# Mutating a minibinder against a DUF6471 domain-containing protein

The target is a DUF6471 domain-containing protein from Gammaproteobacteria.

Target sequence: MNPDQNIKNRHSLSPYKLAITRYIRSSLALKGMKYEDLSMALDKKGICMTPENLRSKTHKGMFSADLFAVIVDVLELEDTALQEILKQVKNV

Starting minibinder: MEEKISKSEARRTIREAIRSLERRGGSKADQARRLLMLLLEFVDDDDDENAENGDGAYYILFRFIKKFIKAIS

The two are predicted to dock like this:
Amino acid sequence: MNPDQNIKNRHSLSPYKLAITRYIRSSLALKGMKYEDLSMALDKKGICMTPENLRSKTHKGMFSADLFAVIVDVLELEDTALQEILKQVKNV
Amino acid sequence: MEEKISKSEARRTIREAIRSLERRGGSKADQARRLLMLLLEFVDDDDDENAENGDGAYYILFRFIKKFIKAIS
């Protein structure tokens, strides 16, 4: 077993976390949405999260699967999100 | 049935997609595989307090992955 290999594998995913962060931030800007607007949209979907908490999780790339899925769904980006995220990885 | 999948089914679906991309090979498949590995981490990092929640959210994620795999085929 090689715990150093596990550490390297996790670090190799850091560019993908950054790409997700950039994608969501740029998508909000393009739609003219603030984190307050996103928080309200999530609340209508049954997810209670403050704008401050949402901003912090987005900037750190600390998404759960449900948060990520609902954000993309609310922003109506489900058809293109993963492809666009992948393109942004290459820009890092 | 309803548009829901369990956490266990979501993990299985993501792993199967990863294995398929690994067999396919190539730079695009490798990048897609790494993105799917991150999504698997998101599922693994879901709240594990006592109960599985968000079966509808896992179905949404499943749909994103299907569209993604089709788009890069």

Every structure and binding outcome here is computed, and none is measured.

## Round 1: L35I

The binder's Leu35, in helix 2, packs against target Tyr16, Leu82, Ile85 and Leu86. The predicted affinity with L35I trails far behind that of the starting design, which remains the baseline. No reliable bound structure emerges. Isoleucine is as large as leucine but branches nearer the backbone, so shape probably matters here.

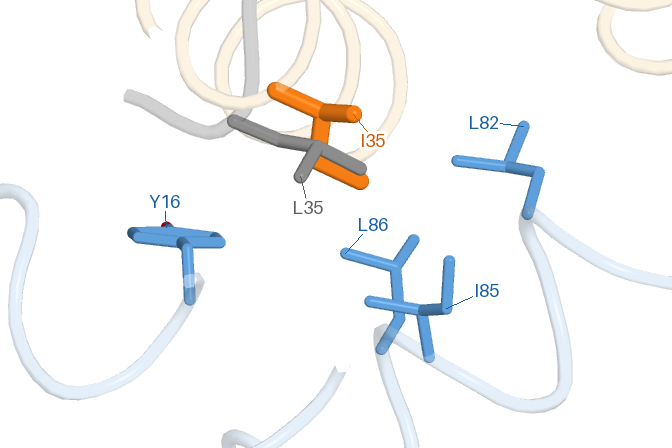
L35I beside target Tyr16, Leu82, Ile85 and Leu86, with the old side chain gray, the new one orange and target residues blue. In every panel, a dashed line is a polar contact in that particular model; the discussion ignores those that don't recur across predictions.

## Round 2: F64M

The binder's Phe64, in helix 3, touches target Ala69, Val72 and Glu78. The binder with F64M is predicted to outbind the baseline by a wide margin and replaces it. Met64 keeps Val72 and Glu78, leaves Ala69 and reaches target Phe68 and Leu82. A flexible chain probably settles among these hydrophobic residues more easily than a rigid ring.

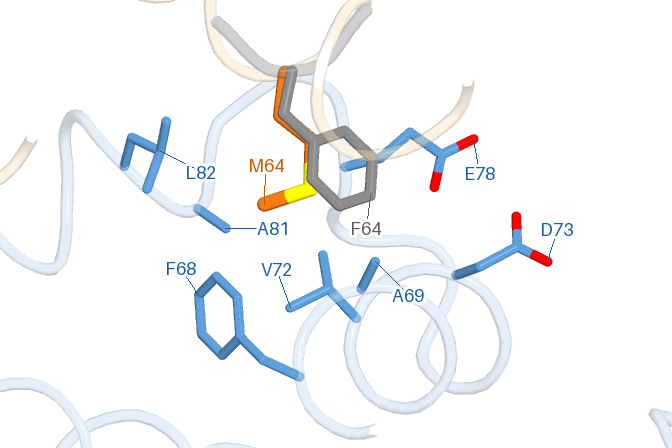
F64M among target Phe68, Ala69, Val72, Glu78 and Leu82.

## Round 3: Q31M, D46Q and G54K

On the binder, Gln31 in helix 2 grazes target Tyr16, Leu86, Val89 and Asn91. Loop residue Asp46 hydrogen-bonds to the backbone of target Ala65 but lies near the like-charged Asp66, which Gly54 in helix 3 only brushes. When the three mutations enter the baseline, predicted binding improves, and all are kept.

Met31 packs against target Leu86, Val89 and Lys90. Gln46 hydrogen-bonds to Ala65 and Asp66, while Lys54 still only brushes Asp66. Binder Arg34 loses a hydrogen bond to target Ser12. Added hydrophobic packing or reduced charge repulsion could explain the gain, but this round cannot separate them.

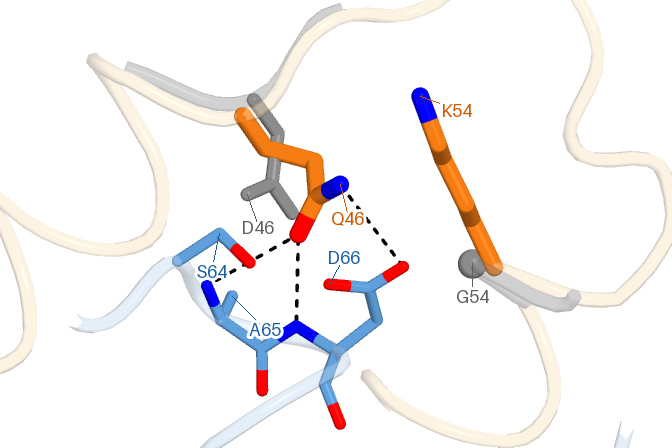
D46Q and G54K near target Ser64, Ala65 and Asp66.

## Round 4: R34K

The binder's Arg34, in helix 2, rests on target Tyr16. The modelled affinity with R34K roughly equals that of the baseline, so arginine stays. Lys34 touches both Tyr16 and Leu13, suggesting that either long, basic side chain can cover this surface.

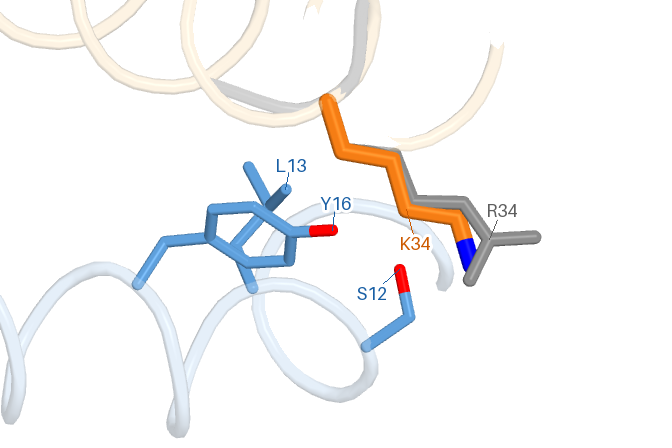
R34K beside target Ser12, Leu13 and Tyr16.

## Round 5: A32R

The binder's Ala32, in helix 2, makes only faint contact with target Leu86. The binder with A32R is expected to underperform the baseline and is dropped. Arg32 packs against Leu86, but binder Met31 loses that contact, and Gln46 stops packing against target Ala65. The long, charged side chain may displace a better hydrophobic partner.

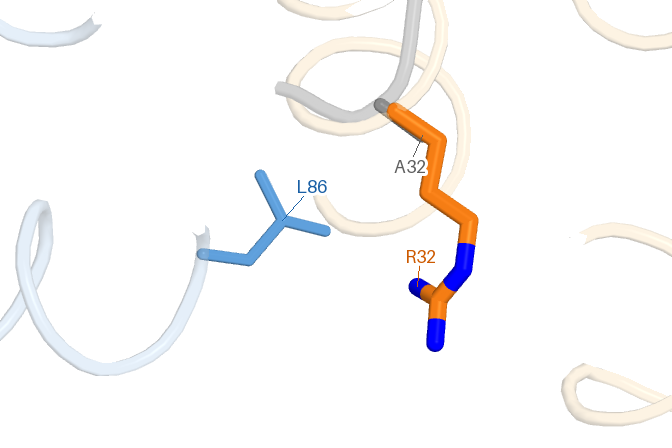
A32R beside target Leu86.

## Round 6: L35Y, L39Q and A71F

Binder Leu35 sits against target Tyr16, Leu82, Ile85 and Leu86, Leu39 in helix 2 against Phe68 and Leu82, and Ala71 in helix 3 against Gln83. With these mutations, predicted binding declines steeply, and the baseline stands. The binder has no dependable placement. Crowding by either ring, or a polar glutamine on a hydrophobic surface, could be responsible.

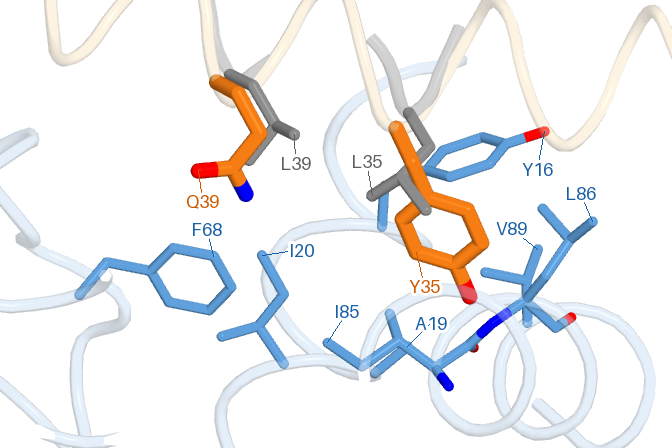
L35Y and L39Q, overlaid on the earlier design's pose, near target Tyr16, Ile20, Phe68, Ile85 and Leu86.

## Round 7: A32T, K54Y and L61F

Binder Ala32 and Lys54 lightly touch target Leu86 and Asp66 respectively, and Leu61 in helix 3 packs against target Phe68. The computed affinity of this variant falls far below the baseline's, and it is set aside.

Thr32 remains peripheral, Tyr54 packs against target Ile47 and Asp66, and Phe61 spans Ala65, Phe68 and Ala69. Binder Phe42 and Tyr58 also gain contacts. However, Leu35 loses target Leu82, Leu39 loses target Phe68, and Gln46 loses its hydrogen bond to Ala65. The added bulk may shift helix 2 away from its hydrophobic partners.

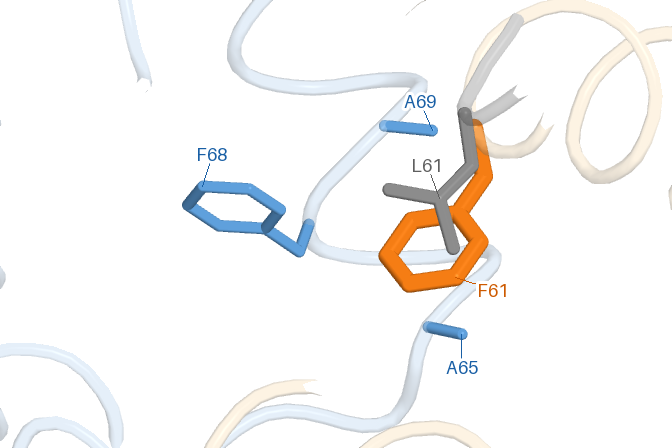
L61F beside target Ala65, Phe68 and Ala69.

## Round 8: Q46D

The binder's Gln46 packs against and hydrogen-bonds to target Ala65 and Asp66. With Q46D, the binder is predicted to about match the baseline, which keeps glutamine. Asp46 retains the Ala65 backbone bond despite the nearby negative charge of Asp66, and binder Lys54 now packs against Asp66. The gain in round 3 therefore probably owes more to Met31, Lys54 or both.

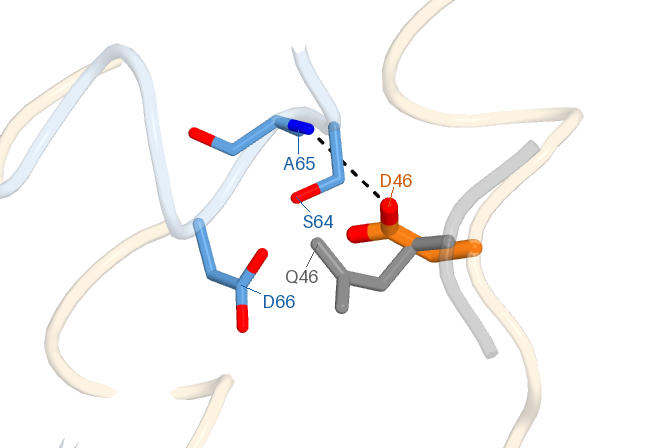
Q46D near target Ser64, Ala65 and Asp66.

## Round 9: L61F and K67T

Binder Leu61 touches target Phe68, and Lys67 in helix 3 forms a salt bridge with target Asp79. When L61F and K67T are introduced, modelled binding declines, and neither is kept. Phe61 again spans target Ala65, Phe68 and Ala69, Thr67 merely grazes Asp79 and Gln83, and Gln46 stops packing against Ala65. The lost salt bridge is a plausible cost, as is the ring, which has now appeared in two variants predicted to bind less well.

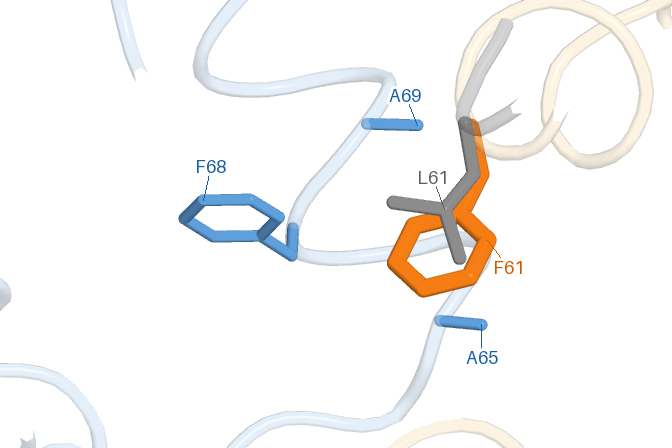
L61F near target Ala65, Phe68 and Ala69.

## Round 10: L35W

Binder Leu35 still lies against target Tyr16, Leu82, Ile85 and Leu86. The predicted affinity with L35W is far below the baseline's, so leucine stays. No trustworthy complex is obtained, as with isoleucine and the tyrosine-containing variant. The site appears to need leucine's particular shape, since both an isomer and a larger ring fare badly on their own.

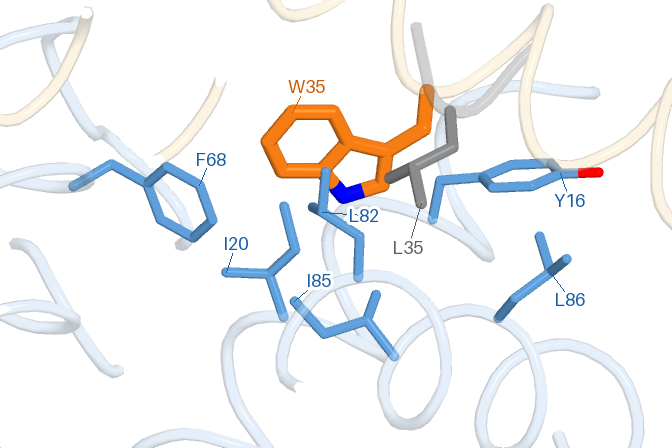
L35W, overlaid on the earlier design's pose, among target Tyr16, Ile20, Phe68, Leu82, Ile85 and Leu86.

## Round 11: L39H and K67R

Binder Leu39 packs against target Phe68 and Leu82, while Lys67 pairs with target Asp79. The binder with both mutations is expected to underperform the baseline badly and is discarded. Its position on the target is uncertain. Arginine preserves the positive charge, so a polar histidine against hydrophobic residues is the likelier cause, though neither is tested alone.

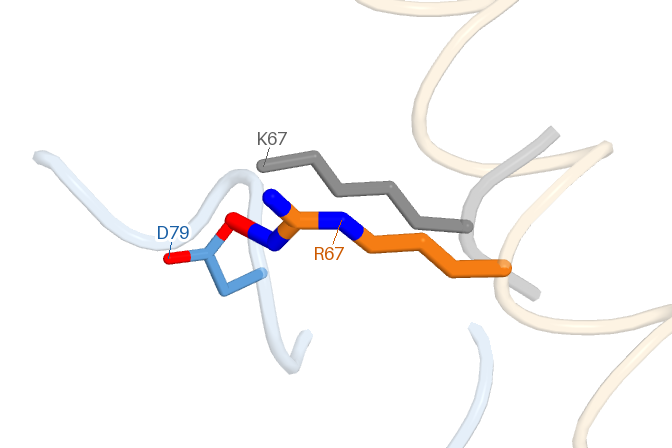
K67R beside target Asp79.

## Round 12: K54I and I65L

In binder helix 3, Lys54 skims target Asp66 and Ile65 skims target Leu82. When K54I and I65L are added, predicted binding declines, leaving the baseline unchanged. Ile54 packs against target Ile47, Asp66 and Val70, while Leu65 stays marginal. Binder Gln46 loses its hydrogen bonds to the backbone of Ala65 and Asp66. Removing a positive charge near Asp66 may cost more than the new packing returns.

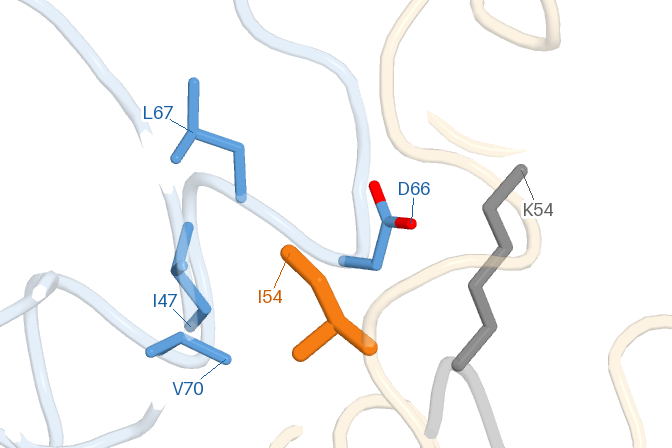
K54I among target Ile47, Asp66, Leu67 and Val70.

## Round 13: M31I, A32V and Q46L

Binder Met31 covers target Leu86, Val89 and Lys90, Ala32 brushes Leu86, and Gln46 hydrogen-bonds to Ala65 and Asp66. The computed affinity with these mutations trails the baseline's by a large margin, and none is retained. No credible binding geometry results. Adjacent β-branched residues may strain helix 2, and leucine's side chain cannot hydrogen-bond, but the effects cannot be separated.

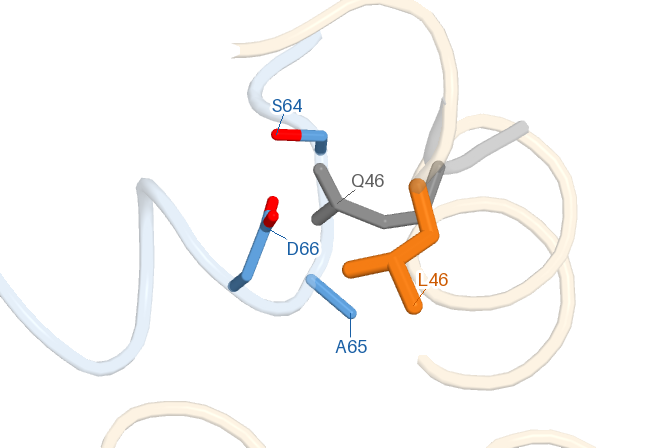
Q46L near target Ser64, Ala65 and Asp66.

## Round 14: K54Q and F68I

Binder Lys54 sits at the edge of target Asp66, and the binder's Phe68, in helix 3, packs against target Leu82, Gln83 and Leu86. This variant is predicted to underperform the baseline and is not kept. Gln54 packs against Asp66, Ile68 retains the ring's partners, and Gln46 stops packing against Ala65. The contacts explain little, though the lost charge or smaller hydrophobic surface may matter.

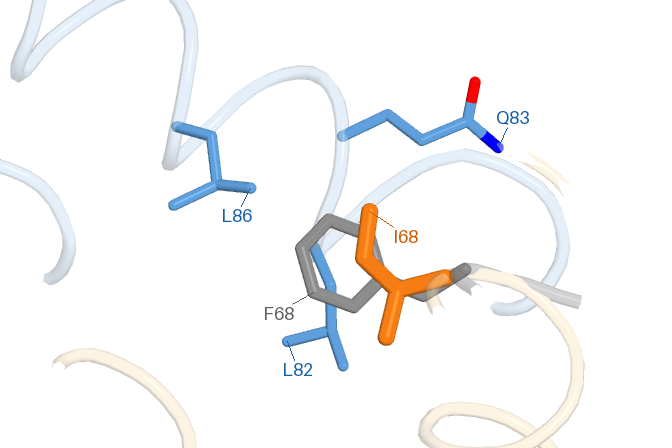
F68I beside target Leu82, Gln83 and Leu86.

## Round 15: R34I, A57K and A71I

Binder Arg34 rests on target Tyr16, while Ala57 and Ala71 in helix 3 touch target Asp66 and Gln83 respectively. With these three mutations, modelled binding drops sharply, and the baseline stands. The bound arrangement is unresolved. The alanines may occupy spaces too tight for larger residues, although the change at position 34 could also contribute.

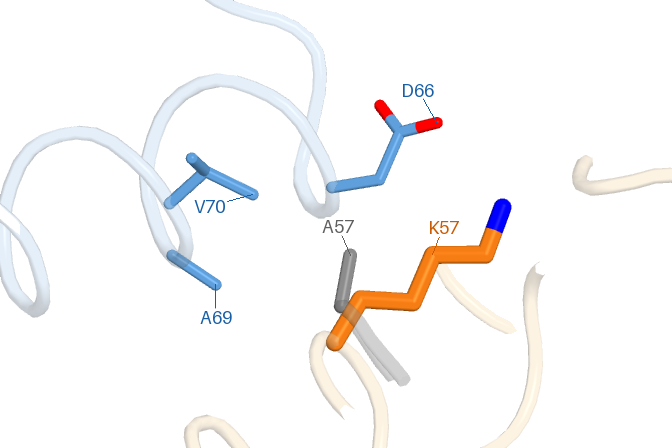
A57K near target Asp66, Ala69 and Val70.

## Round 16: A10I and A51S

Neither binder Ala10, in helix 1, nor Ala51, in a loop, steadily touches the target. The predicted affinity with A10I and A51S exceeds that of the baseline, and both are kept.

The new residues make no steady contact either. Binder Glu49 gains a salt bridge with target Lys57, and Gln46 trades its contacts with Ala65 and the Asp66 backbone for packing against Ser64. The effect seems indirect, perhaps through repositioning of the loop, and cannot be assigned to either mutation.

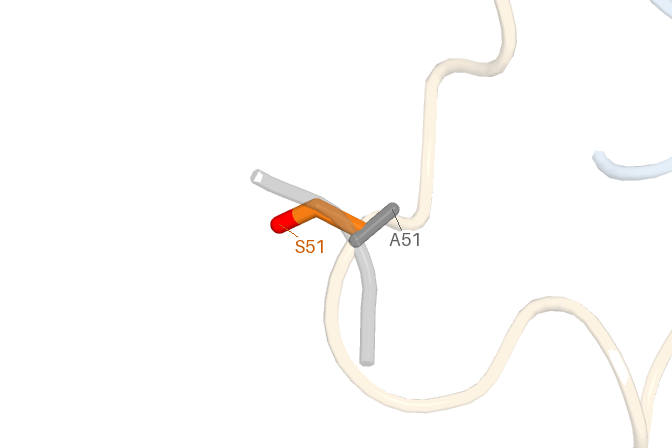
A51S, with no target residue close enough to be drawn.

## What this target wants from a binder

The best design carries A10I, Q31M, D46Q, A51S, G54K and F64M. Its interface is modelled with confidence, and its predicted binding is far better than that of the starting design.

Final sequence: MEEKISKSEIRRTIREAIRSLERRGGSKADMARRLLMLLLEFVDDQDDENSENKDGAYYILFRMIKKFIKAIS

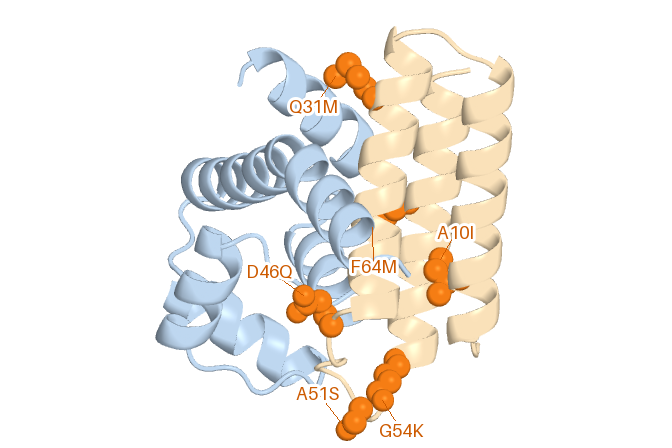
The final complex, with the target pale blue, the binder pale orange and side chains that differ from the start shown as orange spheres.

The predictions favor a closely fitted hydrophobic core on binder helices 2 and 3. Leu35 against target Tyr16, Leu82, Ile85 and Leu86, and flexible Met64 against target Phe68, Val72 and Leu82, have the clearest support. Binder Met31, Leu39, Leu61 and Phe68 also look worth keeping, though they are only mutated in combinations. Binder Leu38 and Phe42 cover the region around target Ile20 but remain untested.

At the rim, the predictions favor keeping binder Lys67 opposite target Asp79, Lys54 near Asp66 and Glu49 opposite Lys57, although none is tested alone. Binder position 34 accepts arginine or lysine, and position 46 glutamine or aspartate.

The changes to avoid are isoleucine or a large ring at binder position 35 and arginine at 32. On weaker evidence, the predictions also disfavor polar residues at 39, phenylalanine at 61 and larger residues at 57 and 71. New contacts alone are a poor guide, since several variants gain them while predicted binding falls.